Researcher: The target is a protein-tyrosine-phosphatase from Desulfuromonadales, possibly just one domain of it, and the site is made mostly of loops. The binder is a 64-residue minibinder.

Target sequence: MRHHVIDYHCHLLPGFDDGAADLDESLAMARLLVAAGMVEVHCTPHCIHGVYQHSPAQVLAAVTSLQTELEGQGIPLRLRPGMEYYLDEFFPRQLDDPLPLGETRMLLVEAPSQSDPQRLRANLLLISRKGLIPLFAHPERCRLLDEEDAGGELWGRLRQISGWHRAKSRGEGSLLTRIMNEGVLLQGNLGSFAGHYGAGVRQRALVLARAGRYHCFGSDAHNPVALQGFLAAGMQVAQSFTRQ

Starting binder: RMRLNMEGLSPEDKRDQLRRAAAFLQDKFRGIDDDAMDELADLWARIDDEDALDDVAARLEAAA

The two are predicted to dock like this:
Amino acid sequence: MRHHVIDYHCHLLPGFDDGAADLDESLAMARLLVAAGMVEVHCTPHCIHGVYQHSPAQVLAAVTSLQTELEGQGIPLRLRPGMEYYLDEFFPRQLDDPLPLGETRMLLVEAPSQSDPQRLRANLLLISRKGLIPLFAHPERCRLLDEEDAGGELWGRLRQISGWHRAKSRGEGSLLTRIMNEGVLLQGNLGSFAGHYGAGVRQRALVLARAGRYHCFGSDAHNPVALQGFLAAGMQVAQSFTRQ
Amino acid sequence: RMRLNMEGLSPEDKRDQLRRAAAFLQDKFRGIDDDAMDELADLWARIDDEDALDDVAARLEAAA
Repeated sequence: MRHHVIDYHCHLLPGFDDGAADLDESLAMARLLVAAGMVEVHCTPHCIHGVYQHSPAQVLAAVTSLQTELEGQGIPLRLRPGMEYYLDEFFPRQLDDPLPLGETRMLLVEAPSQSDPQRLRANLLLISRKGLIPLFAHPERCRLLDEEDAGGELWGRLRQISGWHRAKSRGEGSLLTRIMNEGVLLQGNLGSFAGHYGAGVRQRALVLARAGRYHCFGSDAHNPVALQGFLAAGMQVAQSFTRQ
Repeated sequence: RMRLNMEGLSPEDKRDQLRRAAAFLQDKFRGIDDDAMDELADLWARIDDEDALDDVAARLEAAA
């Protein structure tokens, strides 16, 4: 059901953020999503204090308006509301009126690259305390979760000369493992598998996918040109892991 | 569309808002637009200049 036919992360609403600039771009993106086999899309504008600040009510109204427009254009795509929350110091205030994805209890979140790991974990736990499930967007793009630091030059030398205990090399202390043990789910970006964000991000996405760690996928689409460039290739790779 | 409301903010609050916007845009463009990353680094350096803050805000909005 949630495999390759549902997009859990898309900046489709016109004029809400750095995604679709206007209705024409929203329609072009919707047609691309349908052509690639999507039947349902979550419209998830950024929610960032001082930068992008639309209310849940505004998002709901915009989803209804765009849905009517898609129907009038004959575009067979079901829209769901949501938001992409930025886990900064202002995030806890957003939990007074949260907007989870569609009919789910999942709250889509992204980590600032400059986050303090302990602050990040505290924000994720606040979501759980509200009875929601944190859905962590594009972890393959999050440098805080990059396990290369644990396997860097120092660790390589230590493993080579000392025969270090296997537990440290398994990543048991990694931030990613800790947040997943605390109930955080992972959303993978389809563009990552197509190399849209570079080879390093692609490799990290493949590692996570091979380990069965992704809960769902999304386009994270911001415009029709980029979306056309990565969508088919990204879906083909992602589908190969969901059939397993 | 990014719209940074700077009216009524103290200089330090303006700088904090600009740093947050710049950090977000750096995360957006990392790995996909090196020219954007270079421009954002230059804008970041200008946030410490109080006389540049309105221009930095306009440039960040345009880069989004």

How does the binder sit?

Modeller: Its first helix lies across the target's Asp18, Ile48, Tyr52 and Tyr86. Its N-terminal loop meets target Gly15 and Val51, while the loop after that helix reaches target Arg141 and Tyr197. All structures here are computed, and every effect on binding is a prediction drawn from them, not a measurement.

Researcher: What happens when the binder takes Asp27Leu, Ile32His and Trp44Ser together?

Modeller: Asp27 hydrogen-bonds to the target's Ser113 and, through its own backbone, to Arg141. Ile32 rests on target Tyr197, and Trp44 grazes target Gln114. This design is a far poorer predicted binder, with no reliable placement. Leucine cannot make aspartate's side-chain hydrogen bonds, a plausible cause, though any of the replacements could contribute.

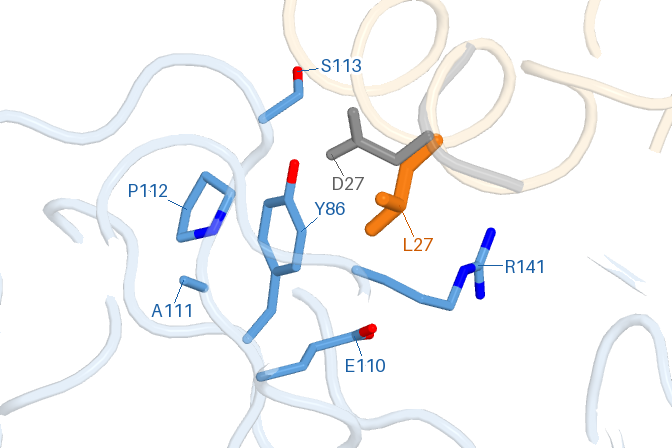
Asp27Leu near target Ser113 and Arg141, with the old side chain gray, the new one orange and target residues blue. Each close-up shows one of several predicted models, with close polar atoms joined by dashes; the text counts only contacts that most of the models share.

Researcher: And Met2Phe alone?

Modeller: Met2, in the N-terminal loop, lies against the target's Val51 and Tyr52. The modelled interface deteriorates. Phenylalanine reaches the same residues, but binder Arg1 loses its backbone bond to target Asp17, and binder Leu4 leaves Val51. The rigid ring may displace a loop that flexible methionine lets settle.

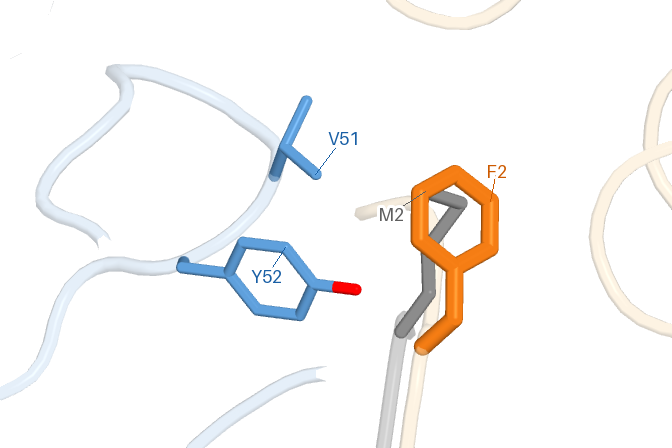
Met2Phe beside target Val51 and Tyr52.

Researcher: What about Phe24His, in the first helix?

Modeller: Phe24 sits among the target's Asp18, His46, Ile48, Tyr52 and Tyr86. The design is predicted to bind more tightly and becomes the current lead. Histidine keeps the packing on His46, Ile48 and Tyr52 and adds a hydrogen bond to Asp18, although the Tyr86 contact and binder Arg1's bond to target Asp17 are lost. A polar ring probably suits a pocket with a carboxylate at its edge.

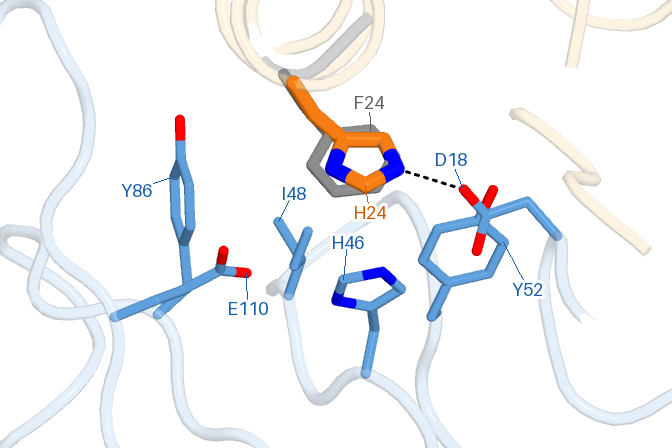
Phe24His among target Asp18, His46, Ile48, Tyr52 and Tyr86.

Researcher: How does that lead respond to Leu4Lys, Asp27Glu and Ala64Ile?

Modeller: Leu4 covers target Val51, Asp27 bonds to target Ser113 and Arg141, and the terminal Ala64 brushes target Asp18 and Tyr52. The result is much less likely to bind, by the model. Ile64 packs on Asp18 and Tyr52, but Lys4 finds no steady partner, and binder residues 1 and 2 lose their hold too. Glu27 touches Ser113 without hydrogen-bonding to it. Either the loosened N-terminus or the longer acid could be responsible.

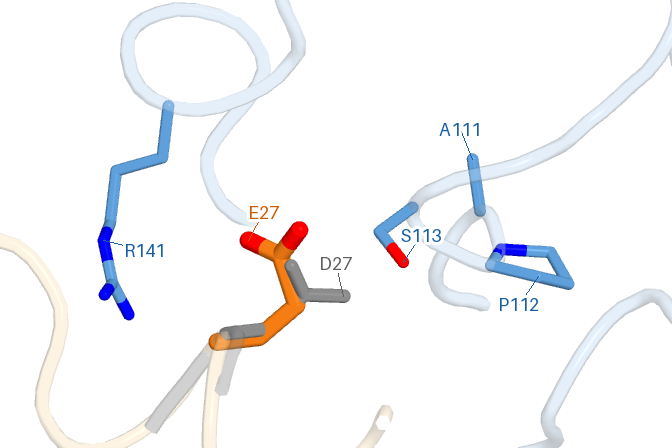
Asp27Glu near target Pro112, Ser113 and Arg141.

Researcher: What does Ala23Glu do?

Modeller: Ala23, on the first helix, only skims the target's Tyr86 and Gln114. Predicted binding is about the same, so the lead stays. Glutamate packs on Gln114 and bonds to its backbone, and binder His24 gains a bond to target Tyr52. The cost of stripping water from a carboxylate may cancel those gains.

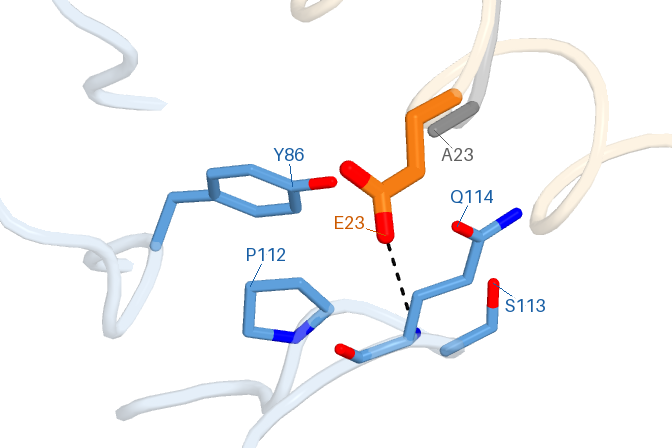
Ala23Glu near target Tyr86, Ser113 and Gln114.

Researcher: Suppose Ala23Glu comes with Arg1Leu and Gln17Lys?

Modeller: Arg1 pairs backbone to backbone with target Gly15, Gln17 rests on target Gly50, and Ala23 again makes only glancing contact. The modelled interface holds level, and none of these is kept. Leu1 bonds to both Gly15 and Asp17 of the target, Lys17 stays on Gly50, and Glu23 bonds to target Ser113 and Gln114. Position 1 works through its main chain, which may explain its tolerance.

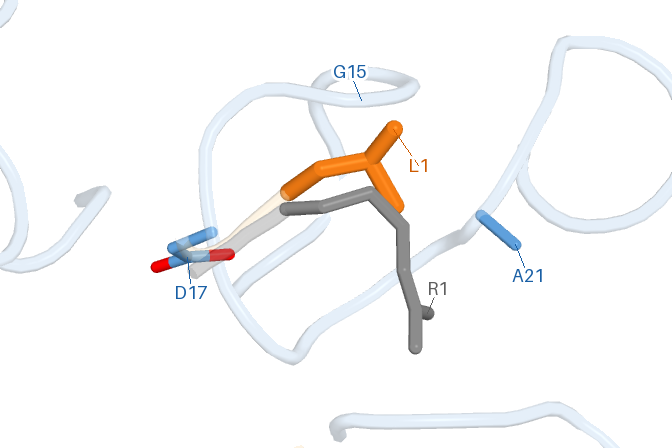
Arg1Leu near target Gly15, Asp17 and Ala21.

Researcher: And Arg20Lys?

Modeller: Arg20, also on the first helix, bonds to the backbone of target His49 and lies against target Phe90. The design is neither more nor less likely to bind, by the model, so arginine remains. Lysine gives up the His49 bond but forms salt bridges with target Asp88 and Glu89 and packs on Ile48, Tyr86 and Phe90. Either long, positive side chain seems to suit this acidic patch.

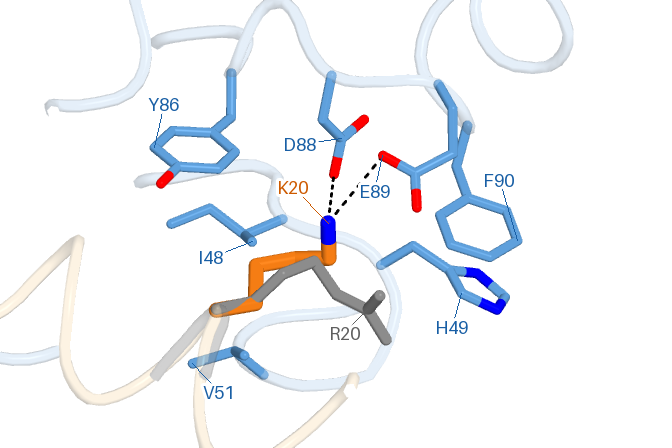
Arg20Lys among target His49, Asp88, Glu89 and Phe90.

Researcher: What comes of Met2Arg, Leu4Ile and Ala23Leu?

Modeller: Met2 and Leu4 share target Val51, Met2 also meets Tyr52, and Ala23 lies just within reach of target Tyr86 and Gln114. This is a poorer predicted binder. Leu23 packs on Gln114, but Arg2 has no lasting contact, Ile4 merely grazes target Gly50, and binder Arg1 lets go of target Gly15. Losing the hydrophobic cover over Val51 is the likeliest explanation, though no replacement is isolated.

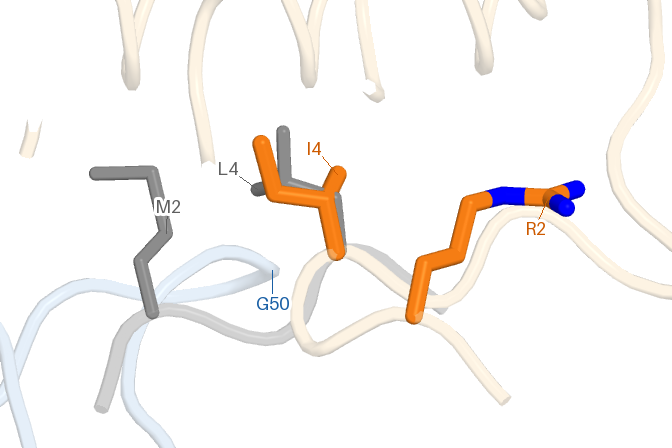
Met2Arg and Leu4Ile near target Gly50, with the old binder laid onto the new pose.

Researcher: How about Arg1Leu, Asn5Met and Lys28Arg?

Modeller: Arg1 has its backbone bond to target Gly15, Asn5 brushes target Gly50, and Lys28, on the first helix, forms a salt bridge with target Asp18. The modelled interface improves, and all three enter the current lead. Arg28 keeps the bridge while also packing on and hydrogen-bonding to target His222. Leu1 adds a backbone bond to target Asp17, Met5 still only brushes Gly50, and binder His24 bonds to target Tyr52. Arginine's wider reach is a plausible contributor, but this design alone cannot assign credit.

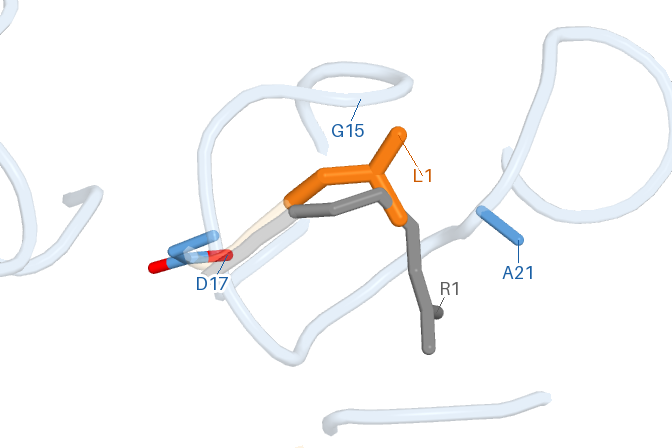
Arg1Leu beside target Gly15, Asp17 and Ala21.

Researcher: From there, what about Met2Val, Arg20Met and His24Asn?

Modeller: Met2 covers the target's Val51 and Tyr52. Arg20 now bridges to target Asp88 as well as bonding to His49, and His24 fills the pocket of target His46, Ile48 and Tyr52. The design is predicted to bind far more weakly, and the model cannot place it with confidence. Shortening residue 2, neutralizing residue 20 and removing the ring at 24 might each do harm.

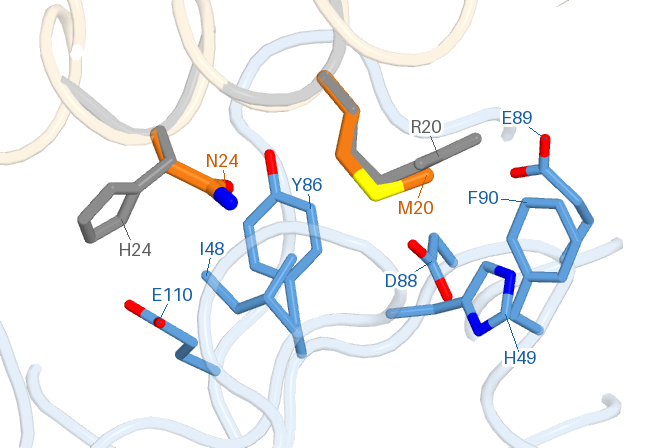
His24Asn and Arg20Met near target Ile48, Tyr86 and Asp88, with the variant laid onto the earlier design's pose.

Researcher: What if Arg28Lys is made by itself?

Modeller: Arg28 spans the target's Asp18 and His222. With lysine back, the design is less likely to bind, by the model. The Asp18 salt bridge survives, but the His222 contacts go, as does binder His24's bond to target Tyr52. This isolates a benefit from arginine, probably because its broad guanidinium group can engage both partners at once.

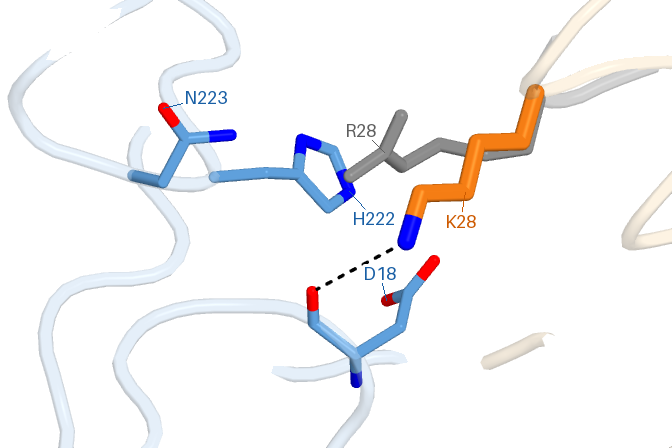
Arg28Lys near target Asp18, His222 and Asn223.

Researcher: And Arg20Leu, Arg28Trp and Gly31Thr?

Modeller: Those arginines form salt bridges with target Asp88 and Asp18, respectively. Gly31, in the loop after the first helix, lightly touches the target's His196, Tyr197 and Gly198. The modelled interface deteriorates sharply, leaving no trustworthy pose. Neither leucine nor tryptophan can balance an aspartate's charge, and threonine may strain the loop, so the cause cannot be narrowed down.

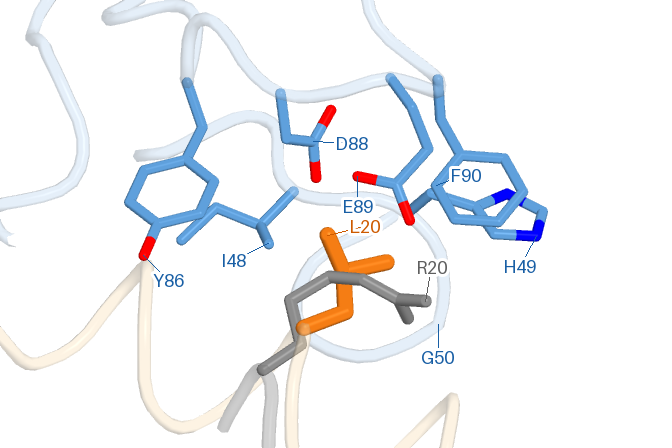
Arg20Leu near target His49, Asp88 and Phe90, with the variant laid onto the earlier design's pose.

Researcher: What do Leu1Met, Gln17Ile and Ala23His give?

Modeller: Leu1 bonds through its backbone to target Gly15 and Asp17, Gln17 lies on target Gly50, and Ala23 grazes target Tyr86. Together they give a better predicted binder, which takes over as the current lead. Met1 keeps the backbone bonds, Ile17 stays on Gly50, and His23 packs on target Gln114. Isoleucine may make a better nonpolar cover and histidine may fill spare room, but the contacts change too little to explain the gain clearly.

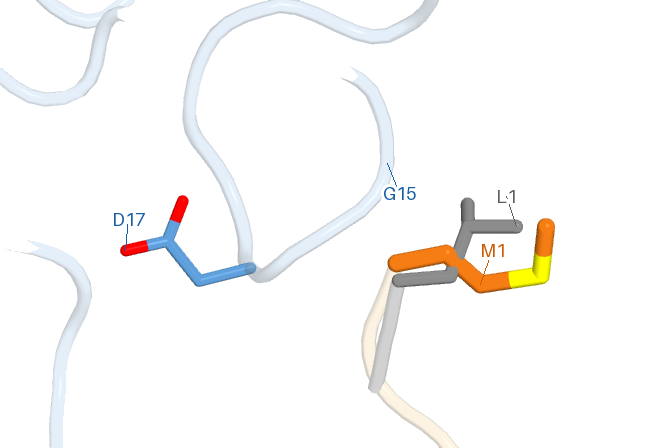
Leu1Met beside target Gly15 and Asp17.

Researcher: How do Arg20Gln, Arg28His and Ile32Leu fare?

Modeller: Arg20 engages the target's His49, Asp88 and nearby hydrophobic residues, Arg28 holds target Asp18 and His222, and Ile32 rests on target His196 and Tyr197. Binding is predicted to be much weaker, with no dependable arrangement of the chains. Glutamine and histidine can hydrogen-bond but are shorter and largely uncharged, so lost salt bridges are a reasonable suspect. Leu32 may also play a part.

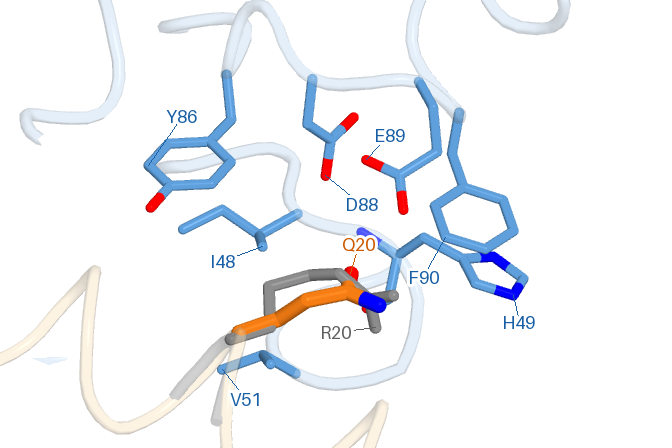
Arg20Gln near target His49, Asp88 and Phe90, with the variant laid onto the earlier design's pose.

Researcher: What about Gly31Leu alone?

Modeller: Gly31 makes only faint contact with target residues 196 to 198. The design is far less likely to bind, by the model, and has no convincing pose. Glycine may allow a backbone turn that other residues resist, or there may be no room for a side chain beside Tyr197. Either would also fit the earlier design containing Gly31Thr.

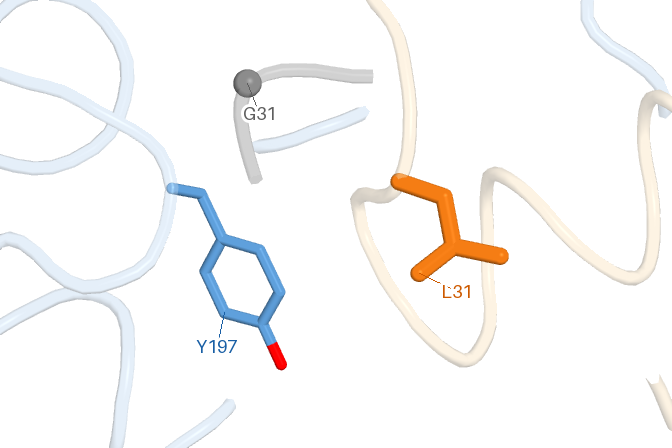
Gly31Leu beside target Tyr197, with the variant laid onto the earlier design's pose.

Researcher: And Arg20Glu, His23Thr and Arg30Tyr?

Modeller: Arg20 pairs with target Asp88, His23 leans on target Gln114, and the backbone of loop residue Arg30 bonds to target Arg141. This is a much poorer predicted binder, whose position the model leaves uncertain. Glu20 would face the target's Asp88 and Glu89, making repulsion a likely factor, although the other replacements are not tested separately.

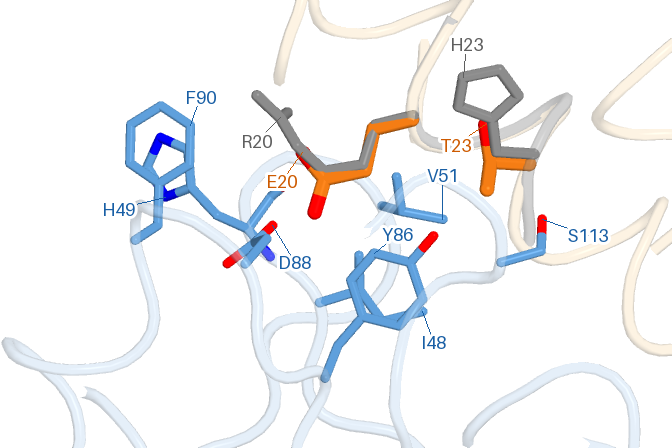
Arg20Glu and His23Thr near target Tyr86, Asp88 and Ser113, with the variant laid onto the earlier design's pose.

Researcher: What does Arg3Lys change?

Modeller: Arg3, in the N-terminal loop, hardly meets the target's Gly50 and Val51. Predicted binding is essentially unchanged, and the lead stands. Lysine is just as peripheral and carries the same charge, so there is probably little to gain or lose.

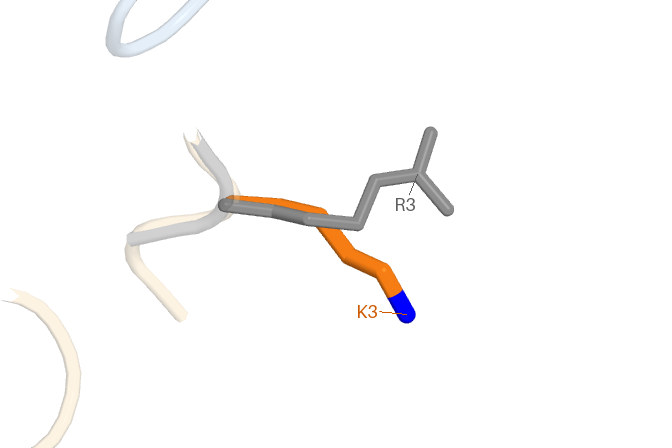
Arg3Lys, with no target residue close enough to be drawn.

Researcher: Which design is best overall?

Modeller: The one carrying Arg1Met, Asn5Met, Gln17Ile, Ala23His, Phe24His and Lys28Arg relative to the start. It is a far better predicted binder, with a confidently modelled interface in which Met5 also packs on target Gly50 and Gln53.

Its sequence is: MMRLMMEGLSPEDKRDILRRAAHHLQDRFRGIDDDAMDELADLWARIDDEDALDDVAARLEAAA

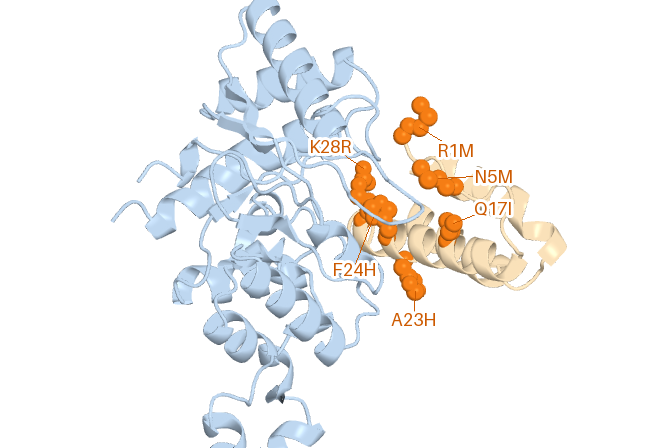
The whole final complex, with the target pale blue, the binder pale orange and the side chains that differ from the start as orange spheres.

Researcher: So what does this target want from a binder?

Modeller: The predictions favor a helix presenting histidine at 24 to the target's Asp18 and Tyr52 pocket, and arginine at 28 to span target Asp18 and His222. Both are supported by single replacements. They also favor arginine or lysine at 20, facing target Asp88 and Glu89, and glycine at 31. Asp27 against target Ser113, Ile32 on target Tyr197, and Ile17 and His23 along the helix look worth keeping, though that evidence comes from combined replacements.

At the binder's N-terminus, the predictions favor Met2 and Leu4 over target Val51, while position 1 accepts varied side chains because its backbone does the bonding. They argue against phenylalanine at 2, lysine at 28 and bulk at 31, and, less directly, against charges at 2 or 4 and neutral or acidic residues at 20.